Biochemist: The target is an archaeal protein containing a formylmethanofuran dehydrogenase subunit E domain, and the binder is a nanobody. Structures and outcomes here are all computed; no experiment stands behind them. Both chains are numbered sequentially.
Target sequence: MSVKMKSIDINELNIDELIEKGIAFHGHLGPFLVVGIKMGIIALKELNSSGYSDMSVLVETGTTPPISCLTDGIQVSTGCTLGKGNIKVITNKKPKAVFTREGKTLAIELKSEILRKIQKSGAVEESAGRIAKMTDEELFNAKVIFNSKREEEGE
Starting nanobody: EVQLQASGGGLVQAGGSLRLSCAASGSDFSLIIMAWYRQSPGKERELVAKSMFGRIKYADSVKGRFTISNDAAKNTVDLQMNSLKPEDTAVYYCNALVQTGGGGGRSTYNVWGQGTQVTVSS

Computed backbone of the complex, before any changes:
């Protein structure tokens, strides 16, 4: 009996392969595409998720480029998609996404200083390359904002 | 339109070395991915080495013997091939994913150079 849904092996993730797939899907390379790809990788690892159907995402960017392009990056890296109904976008104009799996919710937001550097740069390709090389800690504020196990413990 | 020109092929004895060079020309472009591929008679084209943002991937069959490098000032990507073996005999192709423009006219596409023959005699 075969499983129909694919699984992501978090130990075999390759950011360069994901960026290449992202360019093919999105149509070009830009810094926010890479931001979204990295957010998805963090979420898969932190939530121990196999992706595809095994996670849900709320993206707070709205649908106005360039910041909203991180939504495509998240879809590419996590396999969460509009068509499966497990990624949603709200208009809040923040470079932020909220990931949920099995009672644990992780919020990831691009740091304001990184956002400002991207906005000042006229060279989107160079900016994307810089984002790809930076550490997650340099780029993001990431924190667990809800965990049903911890709520049961913490009174 | 961006064009790639490959050079440096030739005939060499087993154990020898060759350096291939690929020069990109055009205006207002960025090289996103730079790669070398090869194709032996009767076989499919295969990746030899790929570079993106300074991270490099080599085919297992060439790791430790081949080195890809780029010179951004010259828009060139080179393949240094050492300890050559007869099975390295192939037509070698450079490839780049390029992105042009900066404003609303951005275009992203692959470009292939013409092949250059490398022949390694035993």
């Amino acid at each position: 009996m075969s499983v129909k849904m694919k699984s992501i092996d978090i130990n075999e993730l390759n950011i360069d392969e994901l960026i290449e797939k992202g360019i093919a899907f999105h149509g070009h390379l830009g810094p926010f595409l890479v931001v979204g790809i990295k957010m998805g990788i963090i979420a898969l690892k932190e939530l121990n998720s196999s992706g595809y159907s095994d996670m849900s995402v709320l993206v707070e960017t709205g649908t106005t480029p360039p910041i909203s392009c991180l939504t495509d990056g998240i879809q590419v890296s996590t396999g969460c998609t509009l068509g499966k109904g497990n990624i949603k976008v709200i208009t809040n104009k923040k470079p932020k996404a909220v990931f949920t799996r099995e009672g644990k919710t992780l919020a990831i937001e691009l740091k304001s200083e990184i956002l400002r550097k991207i906005q000042k740069s006229g060279a989107v390709e160079e900016s994307a390359g810089r984002i790809a090389k930076m550490t997650d800690e340099e780029l993001f504020n990431a924190k667990v904002i809800f965990n049903s196990k911890r709520e049961e413990e913490g009174e | 339109e961006v064009q790639l020109q490959a050079s440096g092929g030739g005939l060499v004895q087993a154990g020898g070395s060759l350096r291939l060079s690929c020069a990109a020309s055009g205006s207002d472009f960025s090289l996103i991915i730079m790669a070398w591929y090869r194709q032996s008679p009767g076989k499919e084209r295969e990746l030899v080495a790929k570079s993106m943002f300074g991270r490099i991937k080599y085919a297992d069959s060439v790791k430790g013997r081949f080195t890809i490098s780029n010179d951004a000032a010259k828009n060139t990507v080179d393949l240094q091939m050492n300890s050559l073996k007869p099975e390295d005999t192939a037509v070698y192709y450079c490839n780049a994913l390029v992105q042009t423009g900066g404003g609303g006219g951005r275009s992203t596409y692959n470009v292939w150079g013409q092949g250059t023959q490398v022949t390694v005699s035993s």
Where does the binder sit?

Structural biologist: On two helical stretches of the target and a nearby loop. Asp16, Glu17, Glu20 and Glu125 make the site acidic, while Ile19, Ile23, Leu29 and Ala132 give it greasy patches. In the starting model, the binder's Lys50, Lys57 and Arg55 pair with the target's Glu20, Glu17 and Asp16. The binder's Phe53 lies against the target's Ile19, Leu29, Gly129 and Ala132.

Biochemist: Take Ser30→Phe and Ile33→Val in CDR1 with Lys57→Tyr in CDR2. Ser30 touches the target's Glu125, Ile33 touches Glu20, and Lys57 has its salt bridge with Glu17. Would these changes disrupt binding to the target?

Structural biologist: No, the design is predicted to bind better, and it becomes the working design. Phe30 reaches the target's Glu125 and Glu126, Val33 keeps Glu20, and Tyr57 swaps the salt bridge for hydrogen bonds to Asn14 and Asp16. The larger aromatic surface probably helps, though the three changes can't be separated.

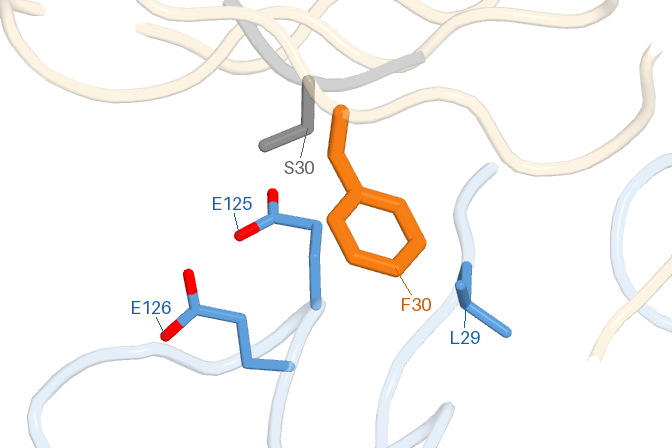
Ser30→Phe, with the old side chain gray, the new one orange and the target's Leu29, Glu125 and Glu126 blue. Dashes in these pictures mark polar contacts in a single prediction; the description keeps to bonds found in a majority of the models.

Biochemist: Next, Phe30→Leu, Phe53→Tyr and Arg55→Gln. Phe53 now also touches the target's Lys133, and Arg55 pairs with Asp16 and hydrogen-bonds to the backbone of Ala132. Do these changes hurt or help binding?

Structural biologist: They hurt, by a large predicted margin, so the working design stays. The model finds no reliable placement, so there are no new contacts to read. Losing Arg55's positive charge opposite Asp16 may contribute.

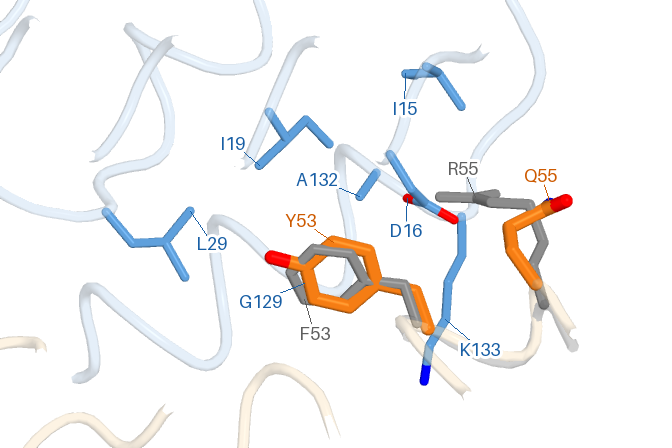
Phe53→Tyr and Arg55→Gln laid onto the earlier design's pose, near the target's Asp16, Ile19, Leu29 and Ala132.

Biochemist: Phe53→Ser, with Thr108→Ser in CDR3. Thr108 only grazes the target's Ile23, Gly27 and His28. Would one anticipate weaker binding than the working design's?

Structural biologist: Yes, much weaker binding is predicted, and neither change is kept. The pose is again unreliable. Serine is small and polar, so it probably can't fill phenylalanine's place against the greasy patch.

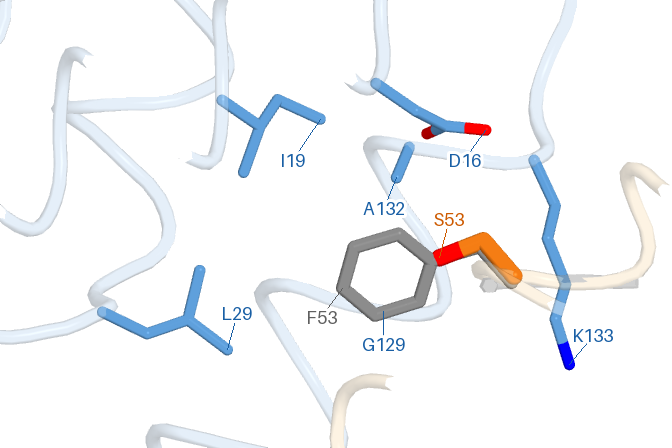
Phe53→Ser laid onto the earlier design's pose, near the target's Ile19, Leu29, Gly129, Ala132 and Lys133.

Biochemist: Phe53→Ser again, now with Tyr57→Phe, which removes the hydroxyl from a residue hydrogen-bonded to the target's Asn14 and Asp16. Beneficial, detrimental or neutral?

Structural biologist: Detrimental, and strongly so by prediction; the working design is unchanged. No dependable contacts emerge. The likely reason is the same loss of greasy bulk at 53, but Tyr57→Phe may add to it.

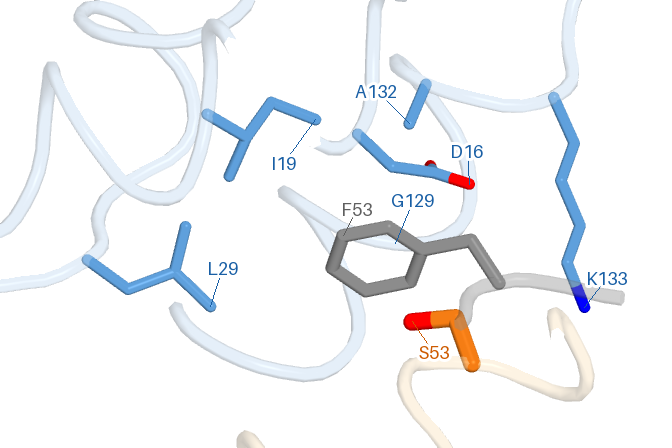
Phe53→Ser, near the target's Ile19, Leu29, Gly129, Ala132 and Lys133.

Biochemist: Now Ile32→Arg in CDR1, with Gly54→Leu and Arg55→Leu in CDR2. Ile32 lies on the target's Ile23 and Leu29, Gly54 grazes Lys133, and Arg55 holds Asp16. Would this disrupt binding?

Structural biologist: Yes, severe disruption is predicted, and nothing carries forward. The interface can't be placed with confidence. Charge lands where the binder was greasy and disappears where it faced an acid, a plausible double fault.

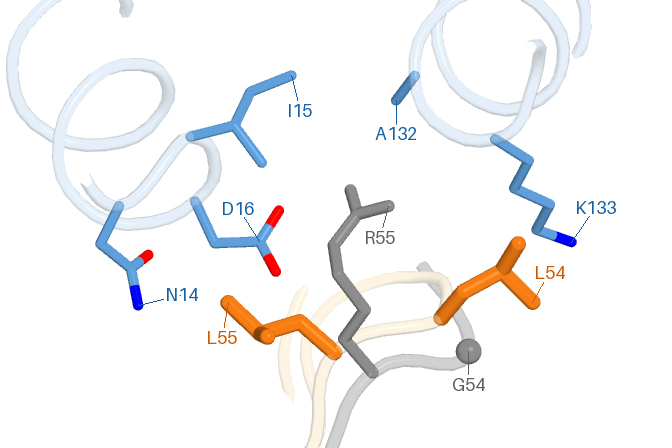
Gly54→Leu and Arg55→Leu laid onto the earlier design's pose, near the target's Asp16, Ala132 and Lys133.

Biochemist: Ile32→Met, Met52→Arg and Arg55→Ser. Met52 covers the target's Asp16, Ile19 and Glu20. Hurt or help?

Structural biologist: Hurt, again with a large predicted drop, so the working design stands. There is no trustworthy pose. Arg52 brings a new positive charge to an acidic area, but that evidently doesn't make up for the set as a whole.

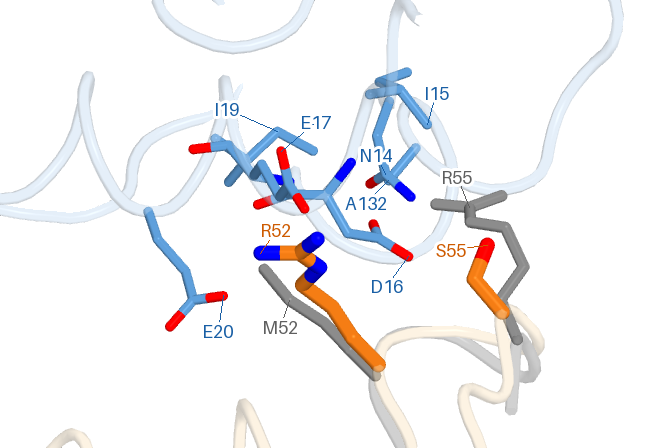
Met52→Arg and Arg55→Ser laid onto the earlier design's pose, near the target's Asp16, Glu17, Ile19 and Glu20.

Biochemist: Phe53→Tyr with Arg106→Leu in CDR3. Arg106 lies on the target's His28 and forms a salt bridge with Glu125. Should we anticipate weaker binding than the working design's?

Structural biologist: Yes, far weaker binding is predicted, and both changes are dropped. This time there is a pose to read. Tyr53 keeps the target's Gly129, Ala132 and Lys133 but loses Ile19 and Leu29, while Leu106 keeps only His28. Lost greasy contact and a lost charge pair both fit the result.

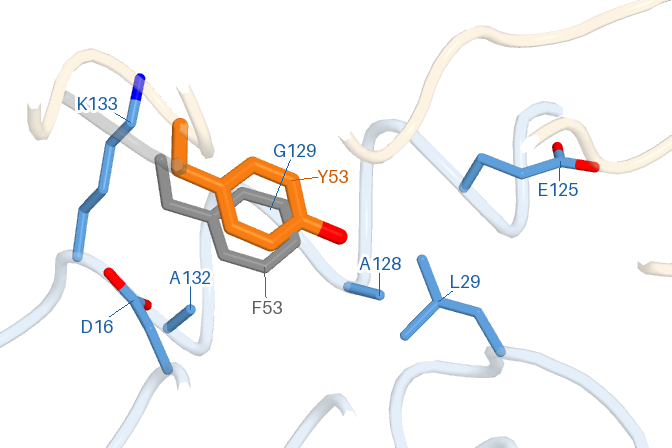
Phe53→Tyr, near the target's Leu29, Glu125, Gly129, Ala132 and Lys133.

Biochemist: Leu31→Pro in CDR1, which has no steady target contact, and Thr108→Ser, this time with Phe53 intact. Which label?

Structural biologist: Beneficial, by prediction, and this becomes the working design. Ser108 gains a backbone-to-backbone hydrogen bond with the target's Gly27, and its side chain bonds to that same backbone. Arg106 also reaches Val124. The new hydrogen bonds may explain the gain, but proline's share is unknown.

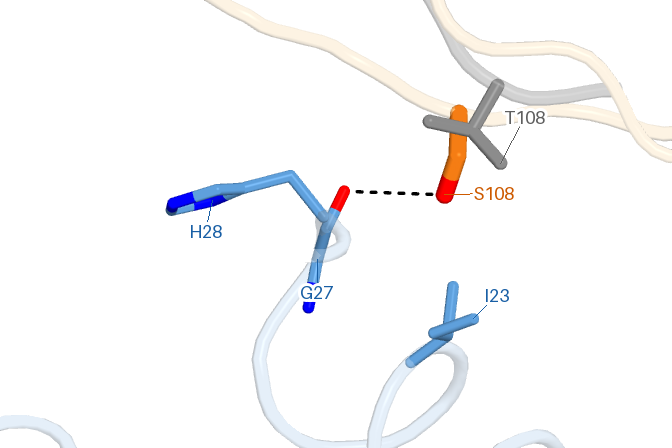
Thr108→Ser, near the target's Ile23, Gly27 and His28.

Biochemist: Lys50→Arg and Phe53→Lys, both in CDR2. Lys50 pairs with the target's Glu20, and Phe53 still covers the greasy patch. Would binding be disrupted?

Structural biologist: Yes, heavily, according to the prediction; the working design stays. The pose is unreliable. Lys50→Arg keeps the charge, so the likelier problem is a charged lysine in place of Phe53.

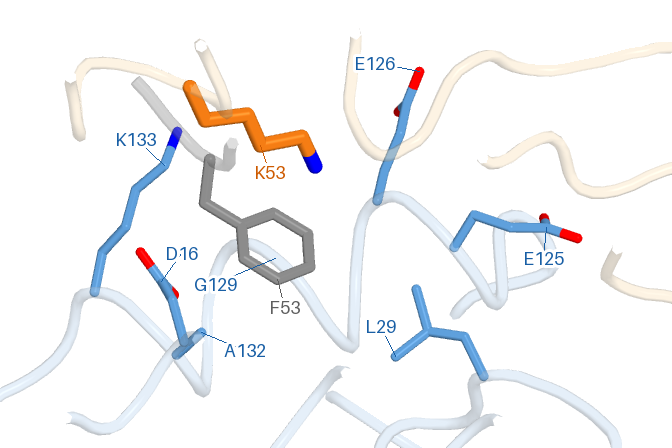
Phe53→Lys laid onto the earlier design's pose, near the target's Leu29, Gly129, Ala132 and Lys133.

Biochemist: Met52→Asn and Tyr57→Lys. Met52 touches the target's Asp16, Ile19 and Glu20, and Tyr57 hydrogen-bonds to Asp16. Hurt or help?

Structural biologist: Hurt, with a large predicted loss, so neither is kept. Asn52 keeps Asp16 and gains a hydrogen bond to Glu20, but Lys57 only grazes Glu17. Phe53 also loses Ile19 and Ala132, though its backbone bonds to Lys133. Losing greasy contact probably outweighs the added polar bonds.

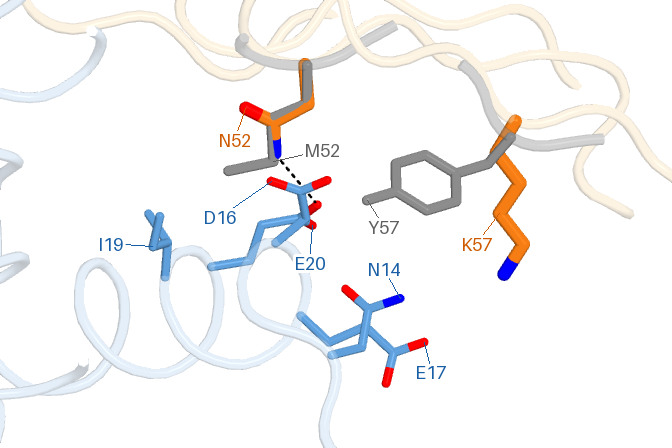
Met52→Asn and Tyr57→Lys, near the target's Asp16, Glu17, Ile19 and Glu20.

Biochemist: Asp28→Ser in CDR1, with no steady target contact, and Ser108→Gly, which removes the side chain that bonds to Gly27's backbone. Would one anticipate weaker binding?

Structural biologist: No, better binding is predicted, and both changes join the working design. Gly108 keeps only the backbone-to-backbone hydrogen bond with the target's Gly27. The contacts don't explain the gain; removing a negative charge from a binder that faces an acidic site may help.

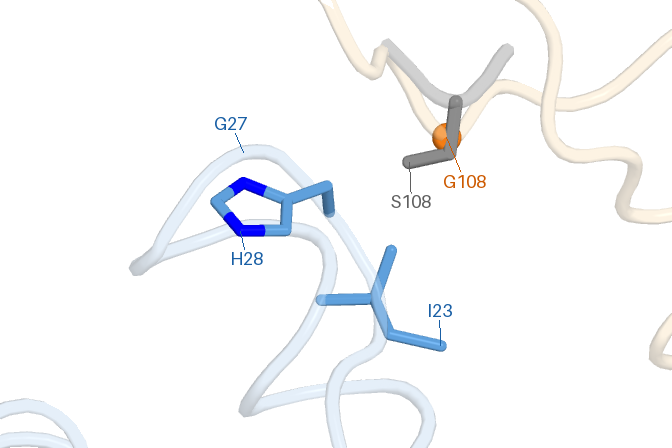
Ser108→Gly, near the target's Ile23, Gly27 and His28.

Biochemist: Phe53→Tyr with Arg106→Met. Arg106 now touches the target's His28 and Val124 and pairs with Glu125. Which label?

Structural biologist: Detrimental, with a steep predicted fall; the working design is kept. No pose can be trusted here. Methionine can't replace arginine's charge, and tyrosine adds polarity at 53, so either could be at fault.

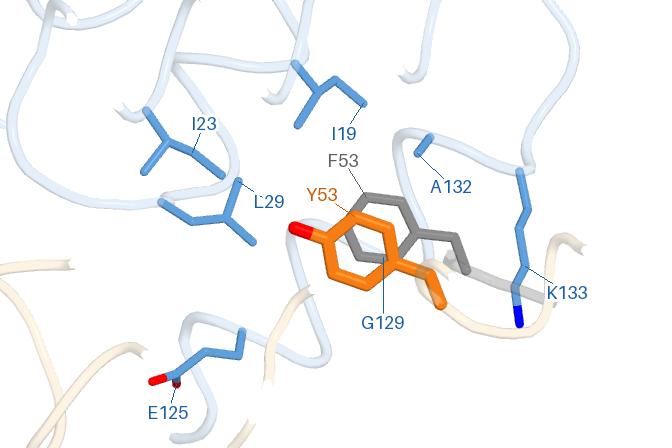
Phe53→Tyr, near the target's Ile19, Leu29, Gly129, Ala132 and Lys133.

Biochemist: Phe30→Tyr and Arg106→Val. Phe30 currently touches the target's Glu125. Would this pair disrupt binding?

Structural biologist: Yes, binding is predicted to be weaker, though the drop is smaller than the last one. The working design remains. Tyr30 keeps Glu125, while Val106 keeps His28 but loses Val124 and the salt bridge. That lost charge pair is the likelier cause.

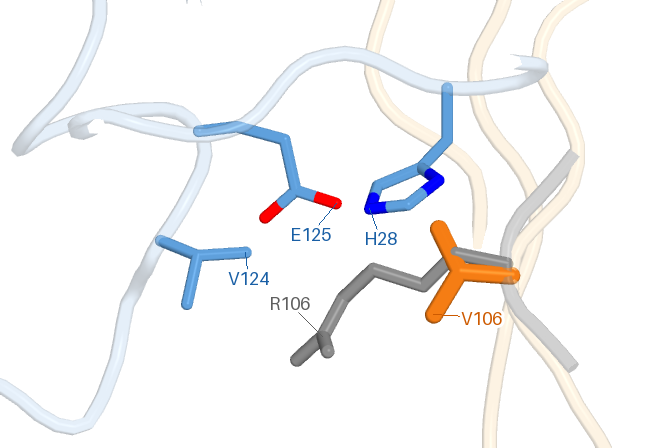
Arg106→Val, near the target's His28, Val124 and Glu125.

Biochemist: Arg55→Tyr with Gln99→Ser in CDR3. Gln99 touches the target's His28, Leu29 and Glu125, with side-chain hydrogen bonds to Leu29's backbone and to Glu125. Hurt or help?

Structural biologist: Hurt, by a wide predicted margin, and neither is adopted. The model offers no firm pose. Tyr55 lacks the charge to pair with Asp16, and Ser99 is shorter than glutamine, so both may matter.

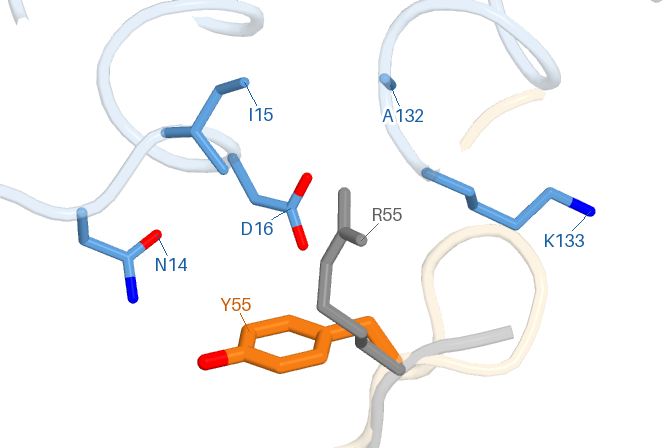
Arg55→Tyr laid onto the earlier design's pose, near the target's Asp16, Ala132 and Lys133.

Biochemist: Phe30→Met, Val33→Phe and Tyr57→Phe. Val33 touches the target's Glu20, and Tyr57 bonds to Asp16. Weaker than the working design?

Structural biologist: Yes, much weaker by prediction, so the working design holds. Met30 and Phe33 keep their contacts with Glu125 and Glu20, but Phe57 has no steady contact, and the binder's Leu97 loses Ile23. Without its hydroxyl, residue 57 can't make the old hydrogen bond, which probably contributes.

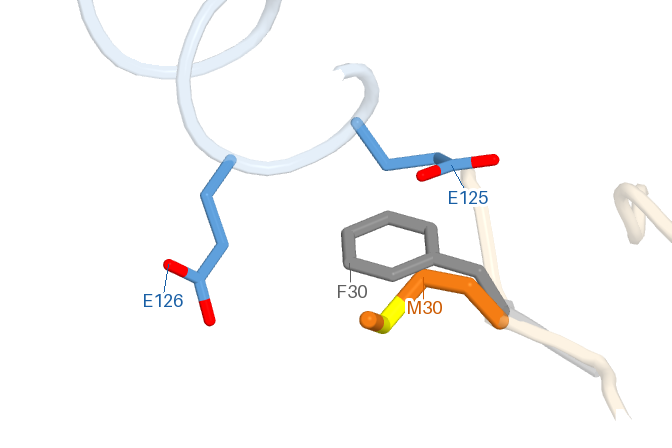
Phe30→Met, near the target's Glu125 and Glu126.

Biochemist: Phe53→Val and Gln99→Phe. One shrinks a greasy side chain; the other replaces a hydrogen-bonding one. Which label?

Structural biologist: Detrimental, and severely so in the prediction; both are rejected. The placement isn't reliable. Valine is greasy but much smaller than phenylalanine, and Phe99 can't make glutamine's side-chain hydrogen bonds.

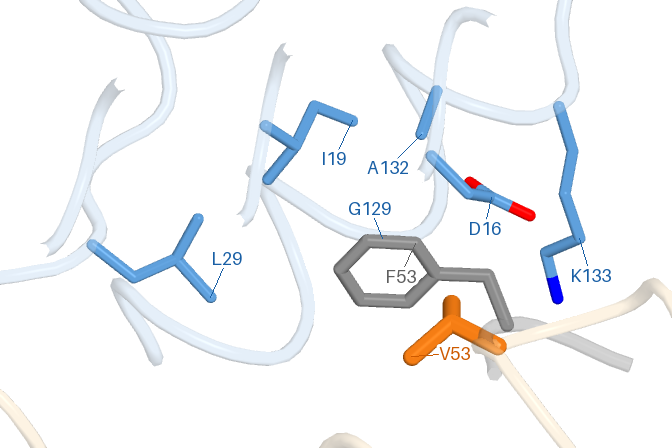
Phe53→Val laid onto the earlier design's pose, near the target's Ile19, Leu29, Gly129 and Ala132.

Biochemist: Arg106→His and Gly108→Lys, both in CDR3. Arg106 pairs with the target's Glu125, and Gly108 has its backbone bond with Gly27. Does this disrupt binding?

Structural biologist: Yes, a large loss is predicted, and the working design stays. His106 has no steady contact, and Lys108 touches Ile23 but loses the Gly27 bond. Phe30 gains Leu29 and Glu126, yet this doesn't compensate. The lost salt bridge is a probable factor.

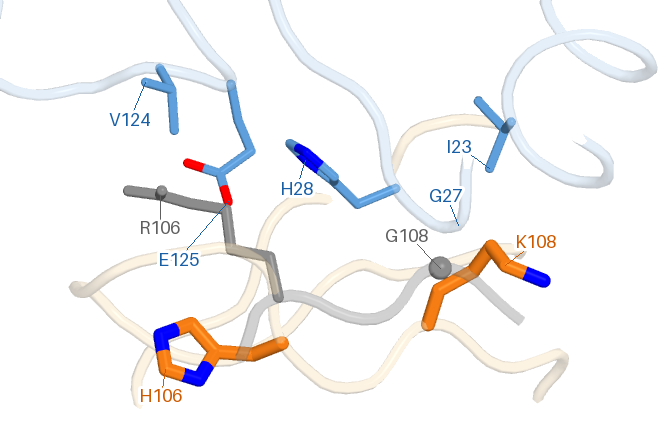
Arg106→His and Gly108→Lys, near the target's Ile23, Gly27, His28, Val124 and Glu125.

Biochemist: Val33→Arg and Arg106→Val. Val33 touches the target's Glu20, and Arg106 keeps its usual contacts. Hurt or help?

Structural biologist: Hurt, by a clear but not extreme predicted margin. Arg33 gains a salt bridge with Glu20, while Val106 loses the one with Glu125 and its contact with Val124. The new charge pair apparently doesn't repay the old one.

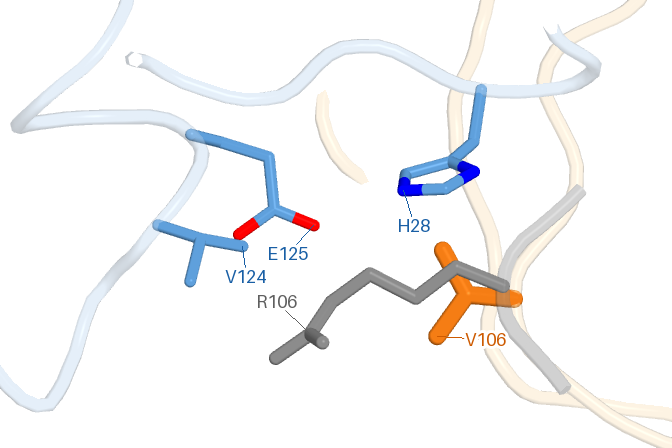
Arg106→Val, near the target's His28, Val124 and Glu125.

Biochemist: So which design finishes best?

Structural biologist: The one carrying Asp28→Ser, Ser30→Phe, Leu31→Pro, Ile33→Val, Lys57→Tyr and, by way of serine, Thr108→Gly. It is predicted to be far better than the start.
Final nanobody: EVQLQASGGGLVQAGGSLRLSCAASGSSFFPIVMAWYRQSPGKERELVAKSMFGRIYYADSVKGRFTISNDAAKNTVDLQMNSLKPEDTAVYYCNALVQTGGGGGRSGYNVWGQGTQVTVSS

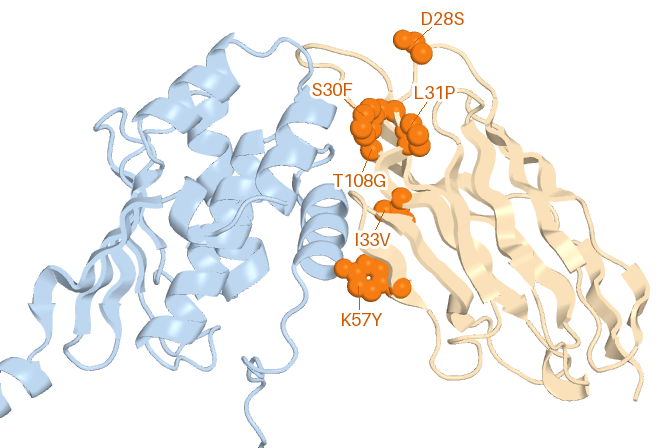
The whole final complex, with the target pale blue, the binder pale orange and the side chains that differ from the start shown as orange spheres.

Biochemist: What does this target want from a binder?

Structural biologist: The predictions favor a large, greasy aromatic at 53, against the target's Ile19, Leu29, Gly129 and Ala132. Tyrosine, serine, lysine and valine all appear only in designs that fall far behind, though always with other changes.

They also favor arginine at 55 and 106, facing Asp16 and Glu125. Every design that replaces either one does worse, again never in isolation. Lys50 pairs with Glu20; its one replacement, arginine, came alongside Phe53→Lys, so it remains unjudged.

Biochemist: And the rest?

Structural biologist: Keep Ile32 and Met52 as greasy cover, Gln99 for its hydrogen bonds, and Tyr57 for its bond to Asp16. The evidence for each is suggestive, since their replacements came in groups. At 30, phenylalanine is in the best design, but its own contribution is unproven. At 108, small residues suit the approach to Gly27, and glycine is in the best design; lysine appears only in a much weaker one.

Above all, avoid giving up a greasy contact or an established charge pair for a new polar one: the designs that do so here are predicted to lose.